Biochemist: The target is 2-hydroxy-3-oxopropionate reductase from the Klebsiella/Raoultella group.

Target sequence: MSTLPKVAVLGLGAMGHAFASNLLKNGFTVAGWNRSPARGEDLQAHGLSLHATPQQAVADAEVIISMLADGEATLEVLAQIAPASQPQAIYCQMGTIGLPETRQAIACCGNFSQR

Starting minibinder: SSSSSRFTVELEKESSRGKMVTLAFISYAGADAAAELVAHLLKRSKKRGYRAKVSVSLIYFSKDSSFNPEKFDKLFDLIFDNYEEYLNQ

Co-folded model of the target and the binder:
């Protein structure tokens, strides 16, 4: 099939929408989720698989990209997707949440009890 | 039981506008896969001026993986080539 990894983009605000669009243009299989259900609908015409929940968006993803606007939203969503994610999925924190919140996301991933 | 390595790569640089840009990659992978992913991330991020802090915890020593880290190279390039521009949206 494709040699490109399957990507989930969480957060389809200005940054996430632009990045998801660029991924689709470059041939990636992209799943998307946004708290506002209307965000990302225009990208469906370009192949985006838009999902109602972040858990559904990440279920088949090899790379999960977080483009959420704030640290609290990021940590909440990360906790929700952890049990739904592929075991070896790469989580990439790309949202503008600052160094303290980025470190909290890293610690959250490190506390998963599945190991 | 099955164990894996956890890797974390924290990346930062000063943007062209003087603002600190940060992003992080976190994953669990077998020891060989983790080492290869980190090497590919470091190579591509260093070319774009990122400084890196890497943490890898080896949980058990596992032989052989058919893992191909080059699968992620195009995605990493898109991230690193475009992240600063996306921040300015």
């Amino acid at each position: 099939m494709s040699t490109l990894p399957k990507v989930a983009v969480l957060g389809l605000g200005a940054m996430g929408h632009a990045f998801a669009s660029n991924l689709l243009k470059n041939g990636f299989t992209v799943a998307g989720w946004n708290r506002s259900p209307a965000r990302g609908e225009d990208l469906q015409a370009h192949g985006l698989s838009l999902h109602a929940t972040p858990q559904q968006a990440v279920a088949d993803a090899e790379v999960i990209i977080s483009m959420l606007a704030d640290g609290e939203a990021t940590l909440e969503v990360l906790a929700q997707i952890a049990p739904a994610s592929q075991p070896q999925a790469i989580y990439c924190q790309m949202g503008t949440i600052g160094l303290p919140e980025t470190r909290q996301a890293i610690a959250c991933c490190g506390n998963f009890s599945q190991r | 039981s099955s164990s894996s390595s956890r890797f974390t790569v924290e990346l930062e640089k000063e943007s062209s506008r003087g603002k600190m840009v940060t992003l992080a990659f976190i994953s669990y992978a077998g020891a060989d896969a983790a080492a290869e992913l980190v090497a590919h991330l470091l190579k591509r991020s260093k070319k774009r001026g990122y400084r890196a802090k890497v943490s890898v915890s080896l949980i058990y020593f596992s032989k052989d993986s058919s893992f191909n880290p080059e699968k992620f190279d195009k995605l990493f390039d898109l991230i690193f080539d475009n992240y600063e521009e996306y921040l300015n949206q």

Structural biologist: None of these binders has been made or tested; all structures and binding effects are predictions.

Biochemist: How would you characterise the impact of methionine in place of the binder's Phe25, tyrosine in place of Ile26 and tyrosine in place of Leu75?

Structural biologist: The bound state is predicted to be destabilised, so the start remains our reference. The original residues meet hydrophobic target side chains, including Ile90, Tyr91 and Val63, respectively. Tyrosines may crowd these sites, but the variant cannot be placed reliably.

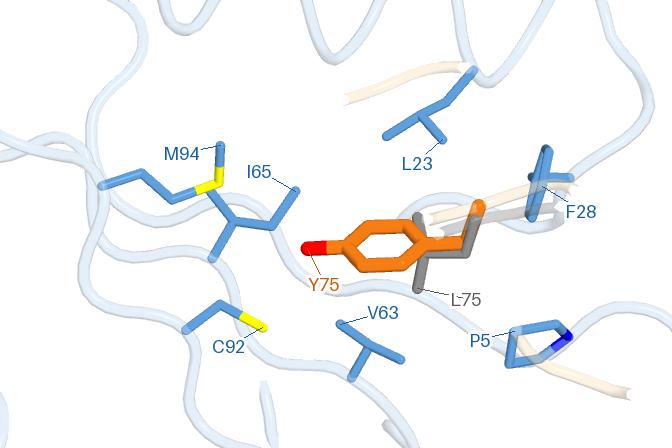
Tyrosine (orange) in place of binder Leu75 (gray), with target Pro5, Phe28 and Val63 (blue). In every panel, a dashed line is a polar contact in that particular model; the text goes by what most predictions agree on, which may be fewer bonds.

Biochemist: How does leucine in place of Tyr28 change binding?

Structural biologist: It boosts predicted binding and becomes the reference. This loop tyrosine hydrogen-bonds to the backbone of target Cys109. Leucine instead nestles against target Tyr91 and Cys109 and pairs its backbone with Ala89, apparently extending the strand pairing between the proteins.

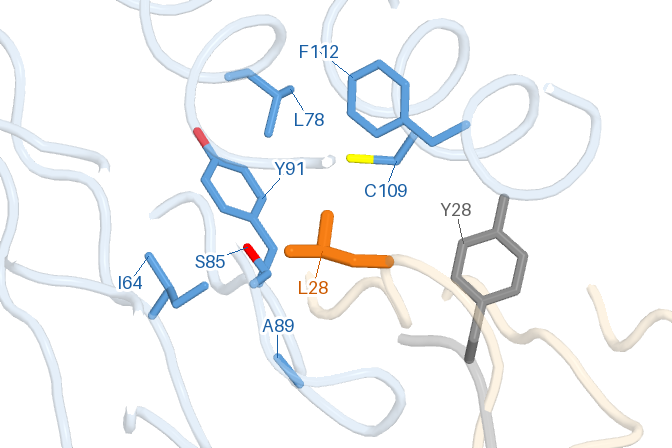
Leucine in place of Tyr28, near target Ala89, Tyr91 and Cys109, with the old binder superimposed.

Biochemist: Would serine in place of Arg6, methionine in place of Ala29 and aspartate in place of Lys71 compromise the binder's hold?

Structural biologist: Yes, severely, by prediction. Serine loses arginine's hydrogen bonds to target Gly110 and Ser113. Aspartate gives up a salt bridge to target Glu62 and may repel it. Methionine finds target Gln88 and Ile90, but binder Leu28 loses its backbone pairing. The blame cannot be divided.

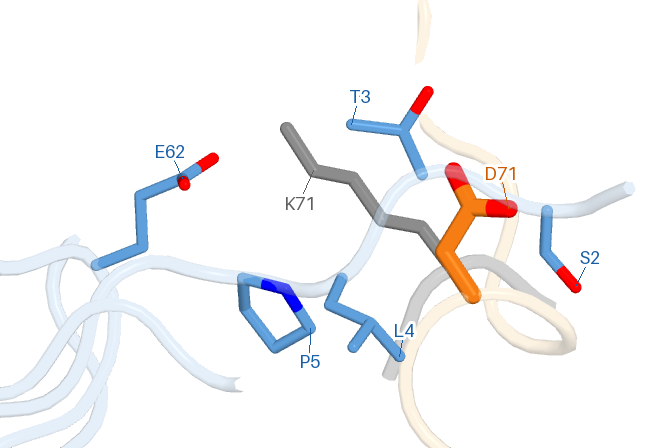
Aspartate in place of Lys71, near target Pro5 and Glu62.

Biochemist: Would ordering leucine in place of Glu10 give me a better binder?

Structural biologist: Yes, a better one is predicted, and it becomes the reference. This first-strand position trades a salt bridge with target Arg103 for contact with Leu99, while keeping Ile106. Covering that hydrophobic helix face probably outweighs the ion pair.

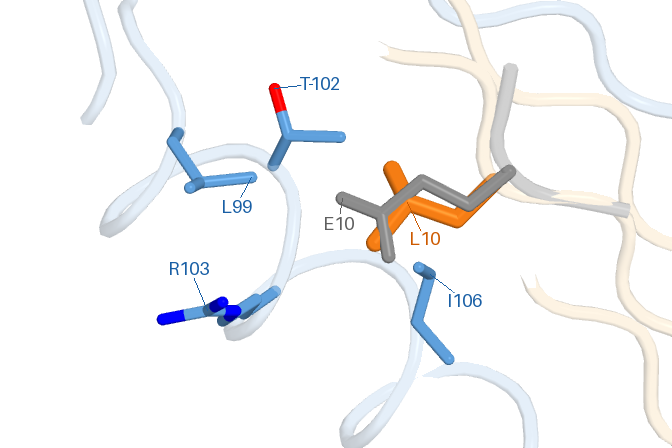
Leucine in place of Glu10, near target Leu99, Arg103 and Ile106.

Biochemist: What does leucine in place of Phe72 do to binding?

Structural biologist: Nothing notable; predicted binding holds steady, and the reference stays. From the second helix, phenylalanine reaches target Pro5, Val63 and Ile90, leucine only Pro5. The contacts don't explain why that costs so little.

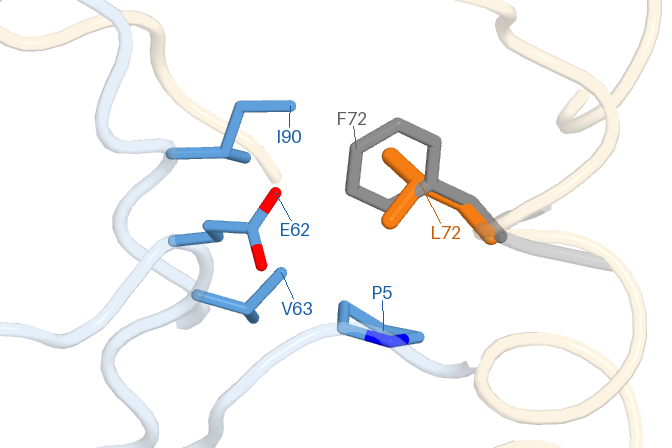
Leucine in place of Phe72, near target Pro5, Val63 and Ile90.

Biochemist: How does asparagine in place of Phe25 affect the bound state?

Structural biologist: It is greatly destabilised in the prediction, with no trustworthy placement of the binder. The second-strand phenylalanine lies against target Ile90 and Cys92, where a small polar amide probably fills too little space and is costly to bury.

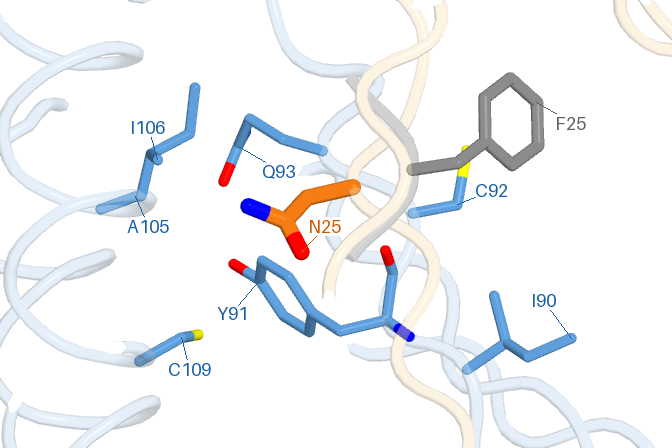
Asparagine in place of Phe25, overlaid on the earlier pose near target Ile90 and Cys92.

Biochemist: Briefly, how do glutamate in place of Lys71 and valine in place of Leu75 change binding?

Structural biologist: They sharply erode predicted binding, leaving the pose uncertain. Glutamate could repel target Glu62, lysine's partner. Valine may underfill the target pocket of Pro5, Val7, Phe28 and Val63, and suits helices less well. Either could be responsible.

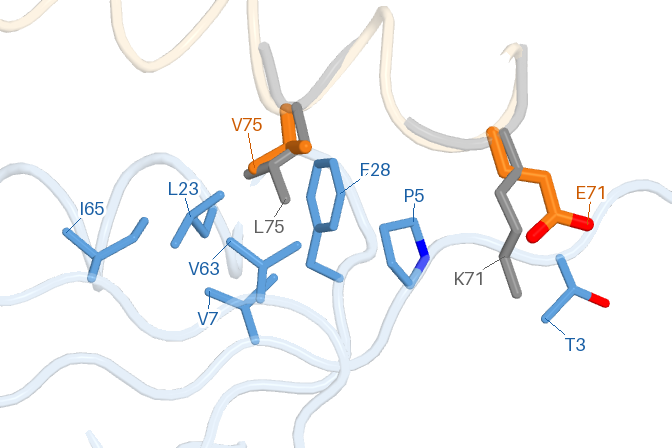
Valine in place of Leu75 and glutamate in place of Lys71, near target Pro5, Val7, Phe28 and Val63.

Biochemist: Would methionine in place of Leu23 and lysine in place of Tyr83 compromise the hold?

Structural biologist: Unlikely; it is expected to tighten, and both enter the reference. Flexible methionine keeps target Met94 and also reaches Cys92. Lysine gives up tyrosine's packing with target Met15 and Met94 but hydrogen-bonds to the Met94 backbone. Neither earns the credit alone.

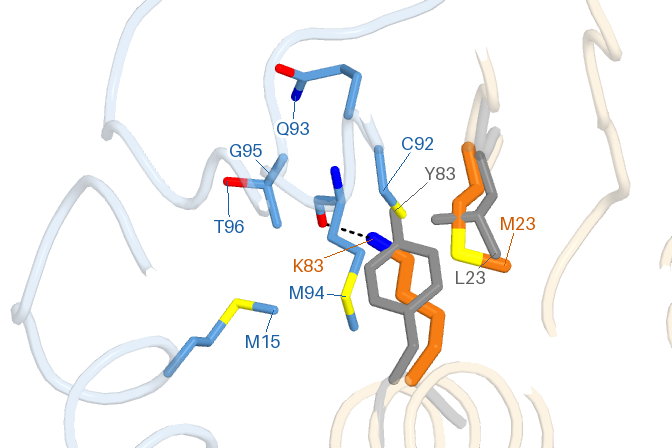
Lysine in place of Tyr83 and methionine in place of Leu23, near target Met15, Cys92 and Met94.

Biochemist: Should I order tyrosine in place of Thr22, methionine in place of Ala31 and leucine in place of Asn82?

Structural biologist: Yes, that is a better binder by prediction, and the new reference. Tyrosine loses a hydrogen bond to target Thr102 but covers Gly98 as well as Leu99. Methionine reaches target Ile90, and leucine adds target Asn22 to its Phe19 contact. Together they plausibly bury more nonpolar surface.

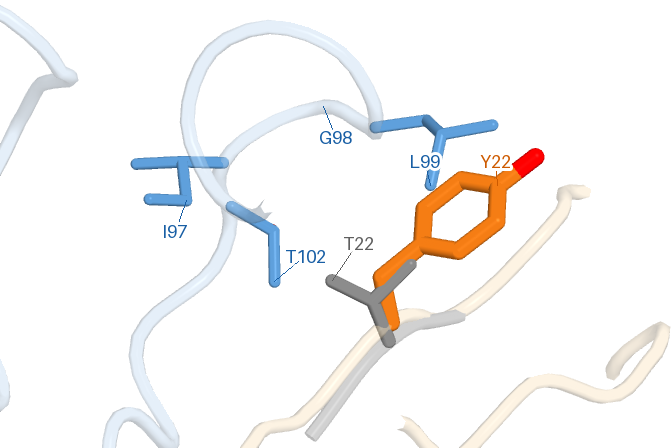
Tyrosine in place of Thr22, near target Gly98, Leu99 and Thr102.

Biochemist: What do serine in place of Gly30, phenylalanine in place of Leu78 and alanine in place of Leu82 do?

Structural biologist: They greatly weaken predicted binding, and the binder shifts. Serine finds no lasting partner, phenylalanine swaps target Leu23 for Phe28, and alanine loses target Asn22. The reshaped helix face may fit poorly, though the loop mutation could also contribute.

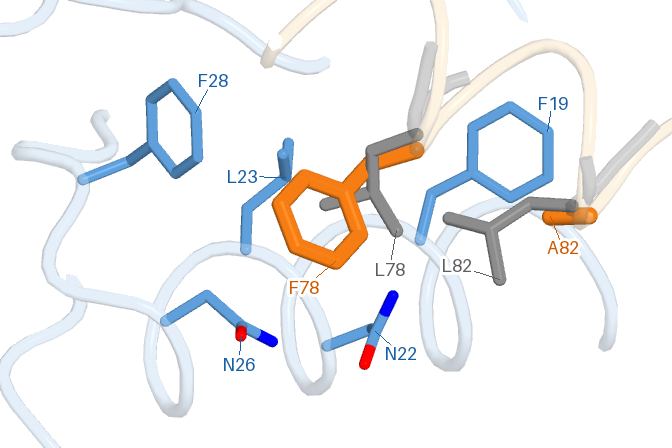
Phenylalanine in place of Leu78 and alanine in place of Leu82, near target Phe19, Asn22, Leu23 and Phe28.

Biochemist: What is the impact of valine in place of Ile26 on the bound state?

Structural biologist: The modelled bound state is essentially unaltered, so isoleucine stays. Valine loses side-chain contact with target Tyr91 but keeps their backbone pairing and still touches Ile106 and Cys109. Both branched residues suit a strand.

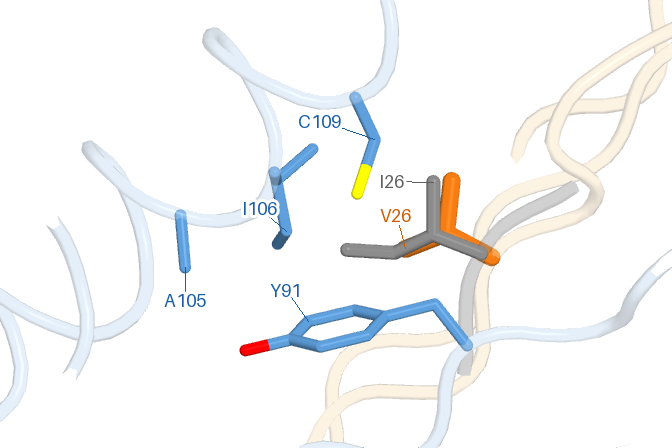
Valine in place of Ile26, near target Tyr91, Ile106 and Cys109.

Biochemist: How does serine in place of Tyr22 change binding?

Structural biologist: It erodes predicted binding. Serine hydrogen-bonds to target Thr102 but uncovers Gly98 and Leu99, suggesting that the ring's coverage is worth more.

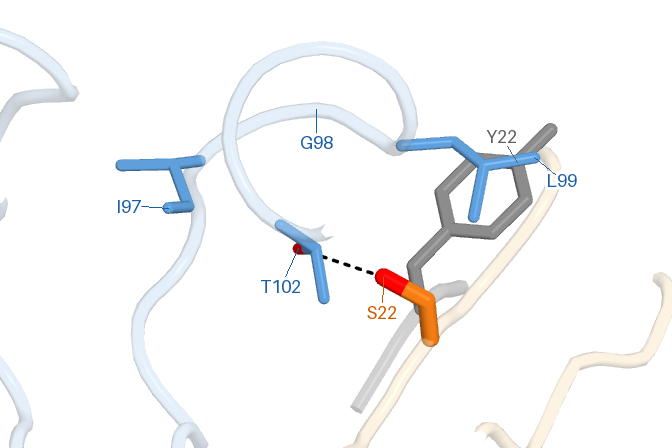
Serine in place of Tyr22, near target Gly98, Leu99 and Thr102.

Biochemist: Would leucine in place of Ser65 compromise the hold?

Structural biologist: Unlikely; the predicted hold stays about the same, and we keep serine. This loop position gains contact with target Pro87 and Gln88, but binder Phe7 loses target Ile90, perhaps offsetting it.

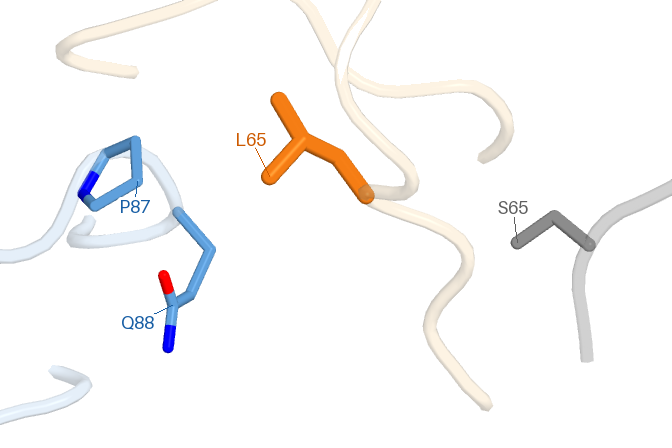
Leucine in place of Ser65, near target Pro87 and Gln88, with the old binder superimposed.

Biochemist: Would serine in place of Tyr22 plus tyrosine in place of Phe72 give me a better binder?

Structural biologist: No, a worse one is predicted. The new tyrosine retains target Pro5, Val63 and Ile90, while serine again abandons target Gly98 and Leu99. Since serine also does worse alone, it is the likelier cause.

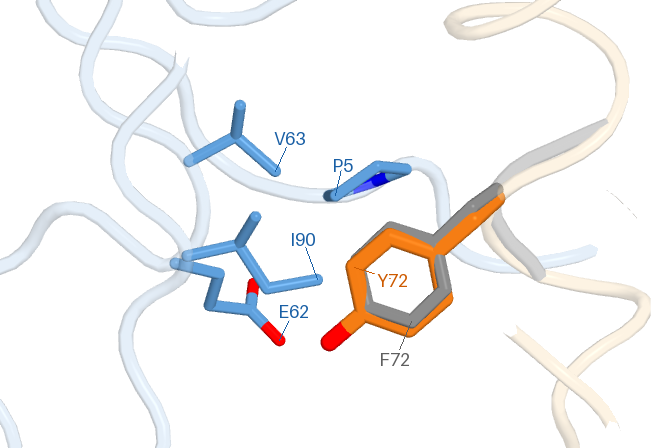
Tyrosine in place of Phe72, near target Pro5, Val63 and Ile90.

Biochemist: What do lysine in place of Leu28 and glutamate in place of Lys63 do to binding?

Structural biologist: They weaken it greatly in the prediction. The new lysine bonds to the backbone of target Ser113, forfeiting Ala89, Tyr91 and Cys109. Binder position 63 has no persistent target contact either way, so losing leucine probably matters more.

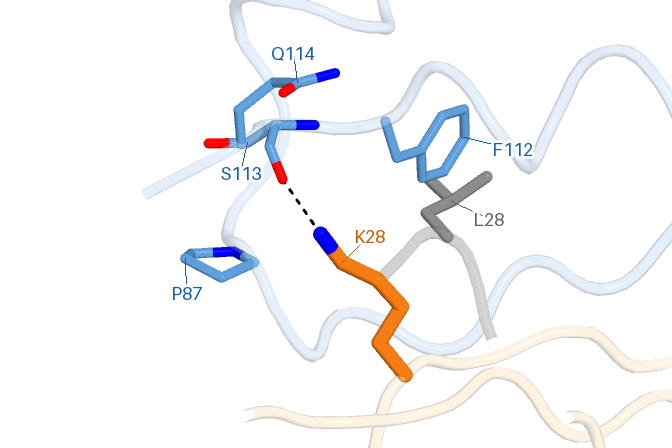
Lysine in place of Leu28, near target Phe112 and Ser113, with the old binder superimposed.

Biochemist: How would you characterise phenylalanine in place of Ala29, glutamate in place of Tyr60 and leucine in place of Ser65?

Structural biologist: The computed bound state is about as stable, so the reference stands. Phenylalanine gains target Pro87 and Arg115, glutamate's backbone bonds to target Gln114, and leucine only grazes target Gln88. These peripheral additions seem to contribute little.

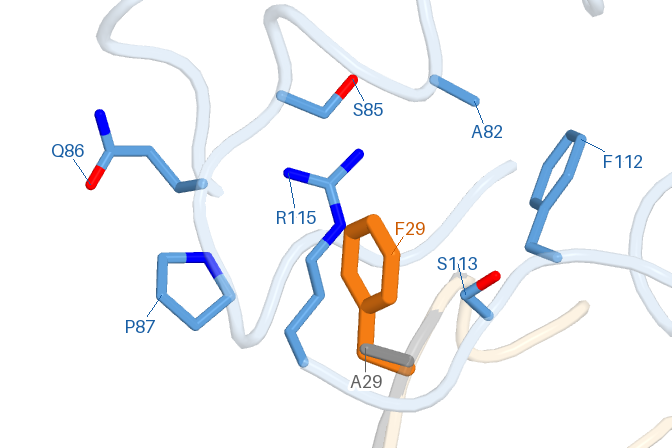
Phenylalanine in place of Ala29, near target Pro87 and Arg115.

Biochemist: How do valine in place of Tyr22, valine in place of Ile26 and lysine in place of Asp32 change binding?

Structural biologist: They erode predicted binding severely. Binder Val22 exchanges target Gly98 for Thr102, Val26 loses packing with target Tyr91 and Ile106, and Lys32 loses a backbone hydrogen bond to target Gln88. Val26 is tolerated alone, implicating the other mutations or the combination.

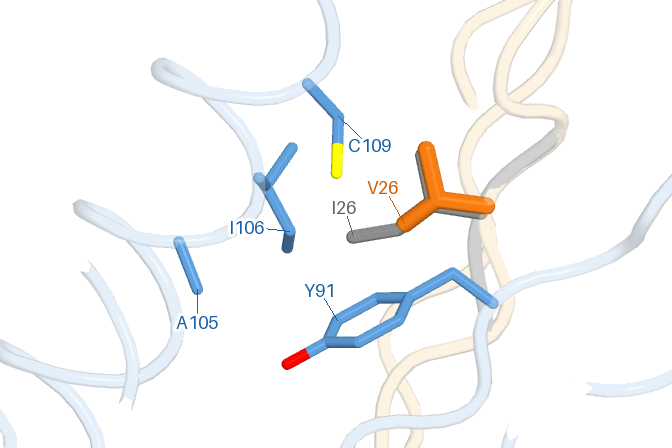
Valine in place of Ile26, near target Tyr91, Ile106 and Cys109.

Biochemist: Would lysine in place of Tyr22 compromise the hold?

Structural biologist: Yes, the predicted loss is large. Lysine leaves target Gly98 and Leu99 to hydrogen-bond with Gln93, and the binder shifts, losing other hydrophobic contacts. A flexible, charged chain seems a poor substitute for the ring.

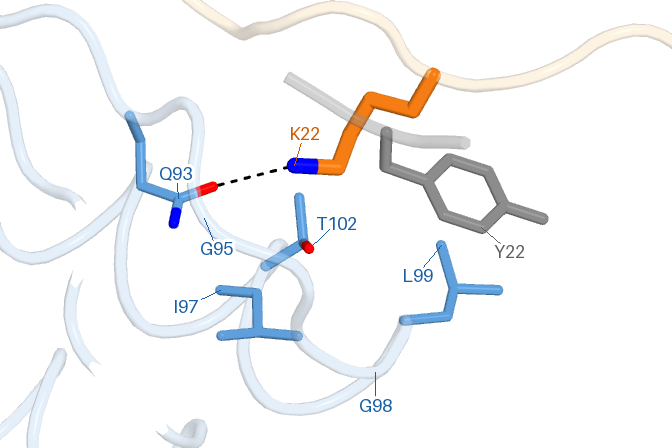
Lysine in place of Tyr22, near target Gln93, Gly98 and Leu99.

Biochemist: Which design is best overall?

Structural biologist: The reference from the ninth step, carrying Leu10, Tyr22, Met23, Leu28, Met31, Leu82 and Lys83. Its modelled interface is confident, and it is predicted to bind far better than the start.

Final sequence: SSSSSRFTVLLEKESSRGKMVYMAFISLAGMDAAAELVAHLLKRSKKRGYRAKVSVSLIYFSKDSSFNPEKFDKLFDLIFDLKEEYLNQ

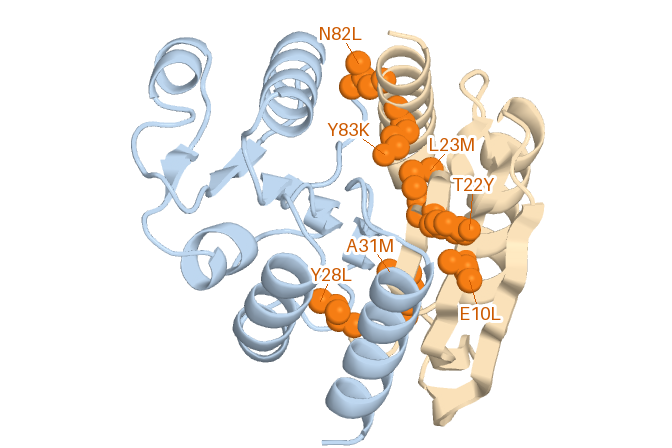
The final complex, target pale blue and binder pale orange, with side chains that differ from the start as orange spheres.

Biochemist: What does this target want from a binder?

Structural biologist: The predictions favor backbone pairing of binder positions 24, 26 and 28 with target Gln93, Tyr91 and Ala89, surrounded by hydrophobic side chains. In the binder, that means leucine at 10 and 28, tyrosine at 22, phenylalanine at 25, and isoleucine or valine at 26.

The binder's second helix covers another hydrophobic patch through Leu75, Leu78, Ile79 and Leu82, with Lys71 facing target Glu62, although the mutations tried at these positions all come in combinations. Position 72 tolerates leucine, and extra peripheral loop contacts bring little.

The predictions argue against serine or lysine at 22, asparagine at 25 and, less certainly, lysine at 28, acids at 71 and resizing Leu75.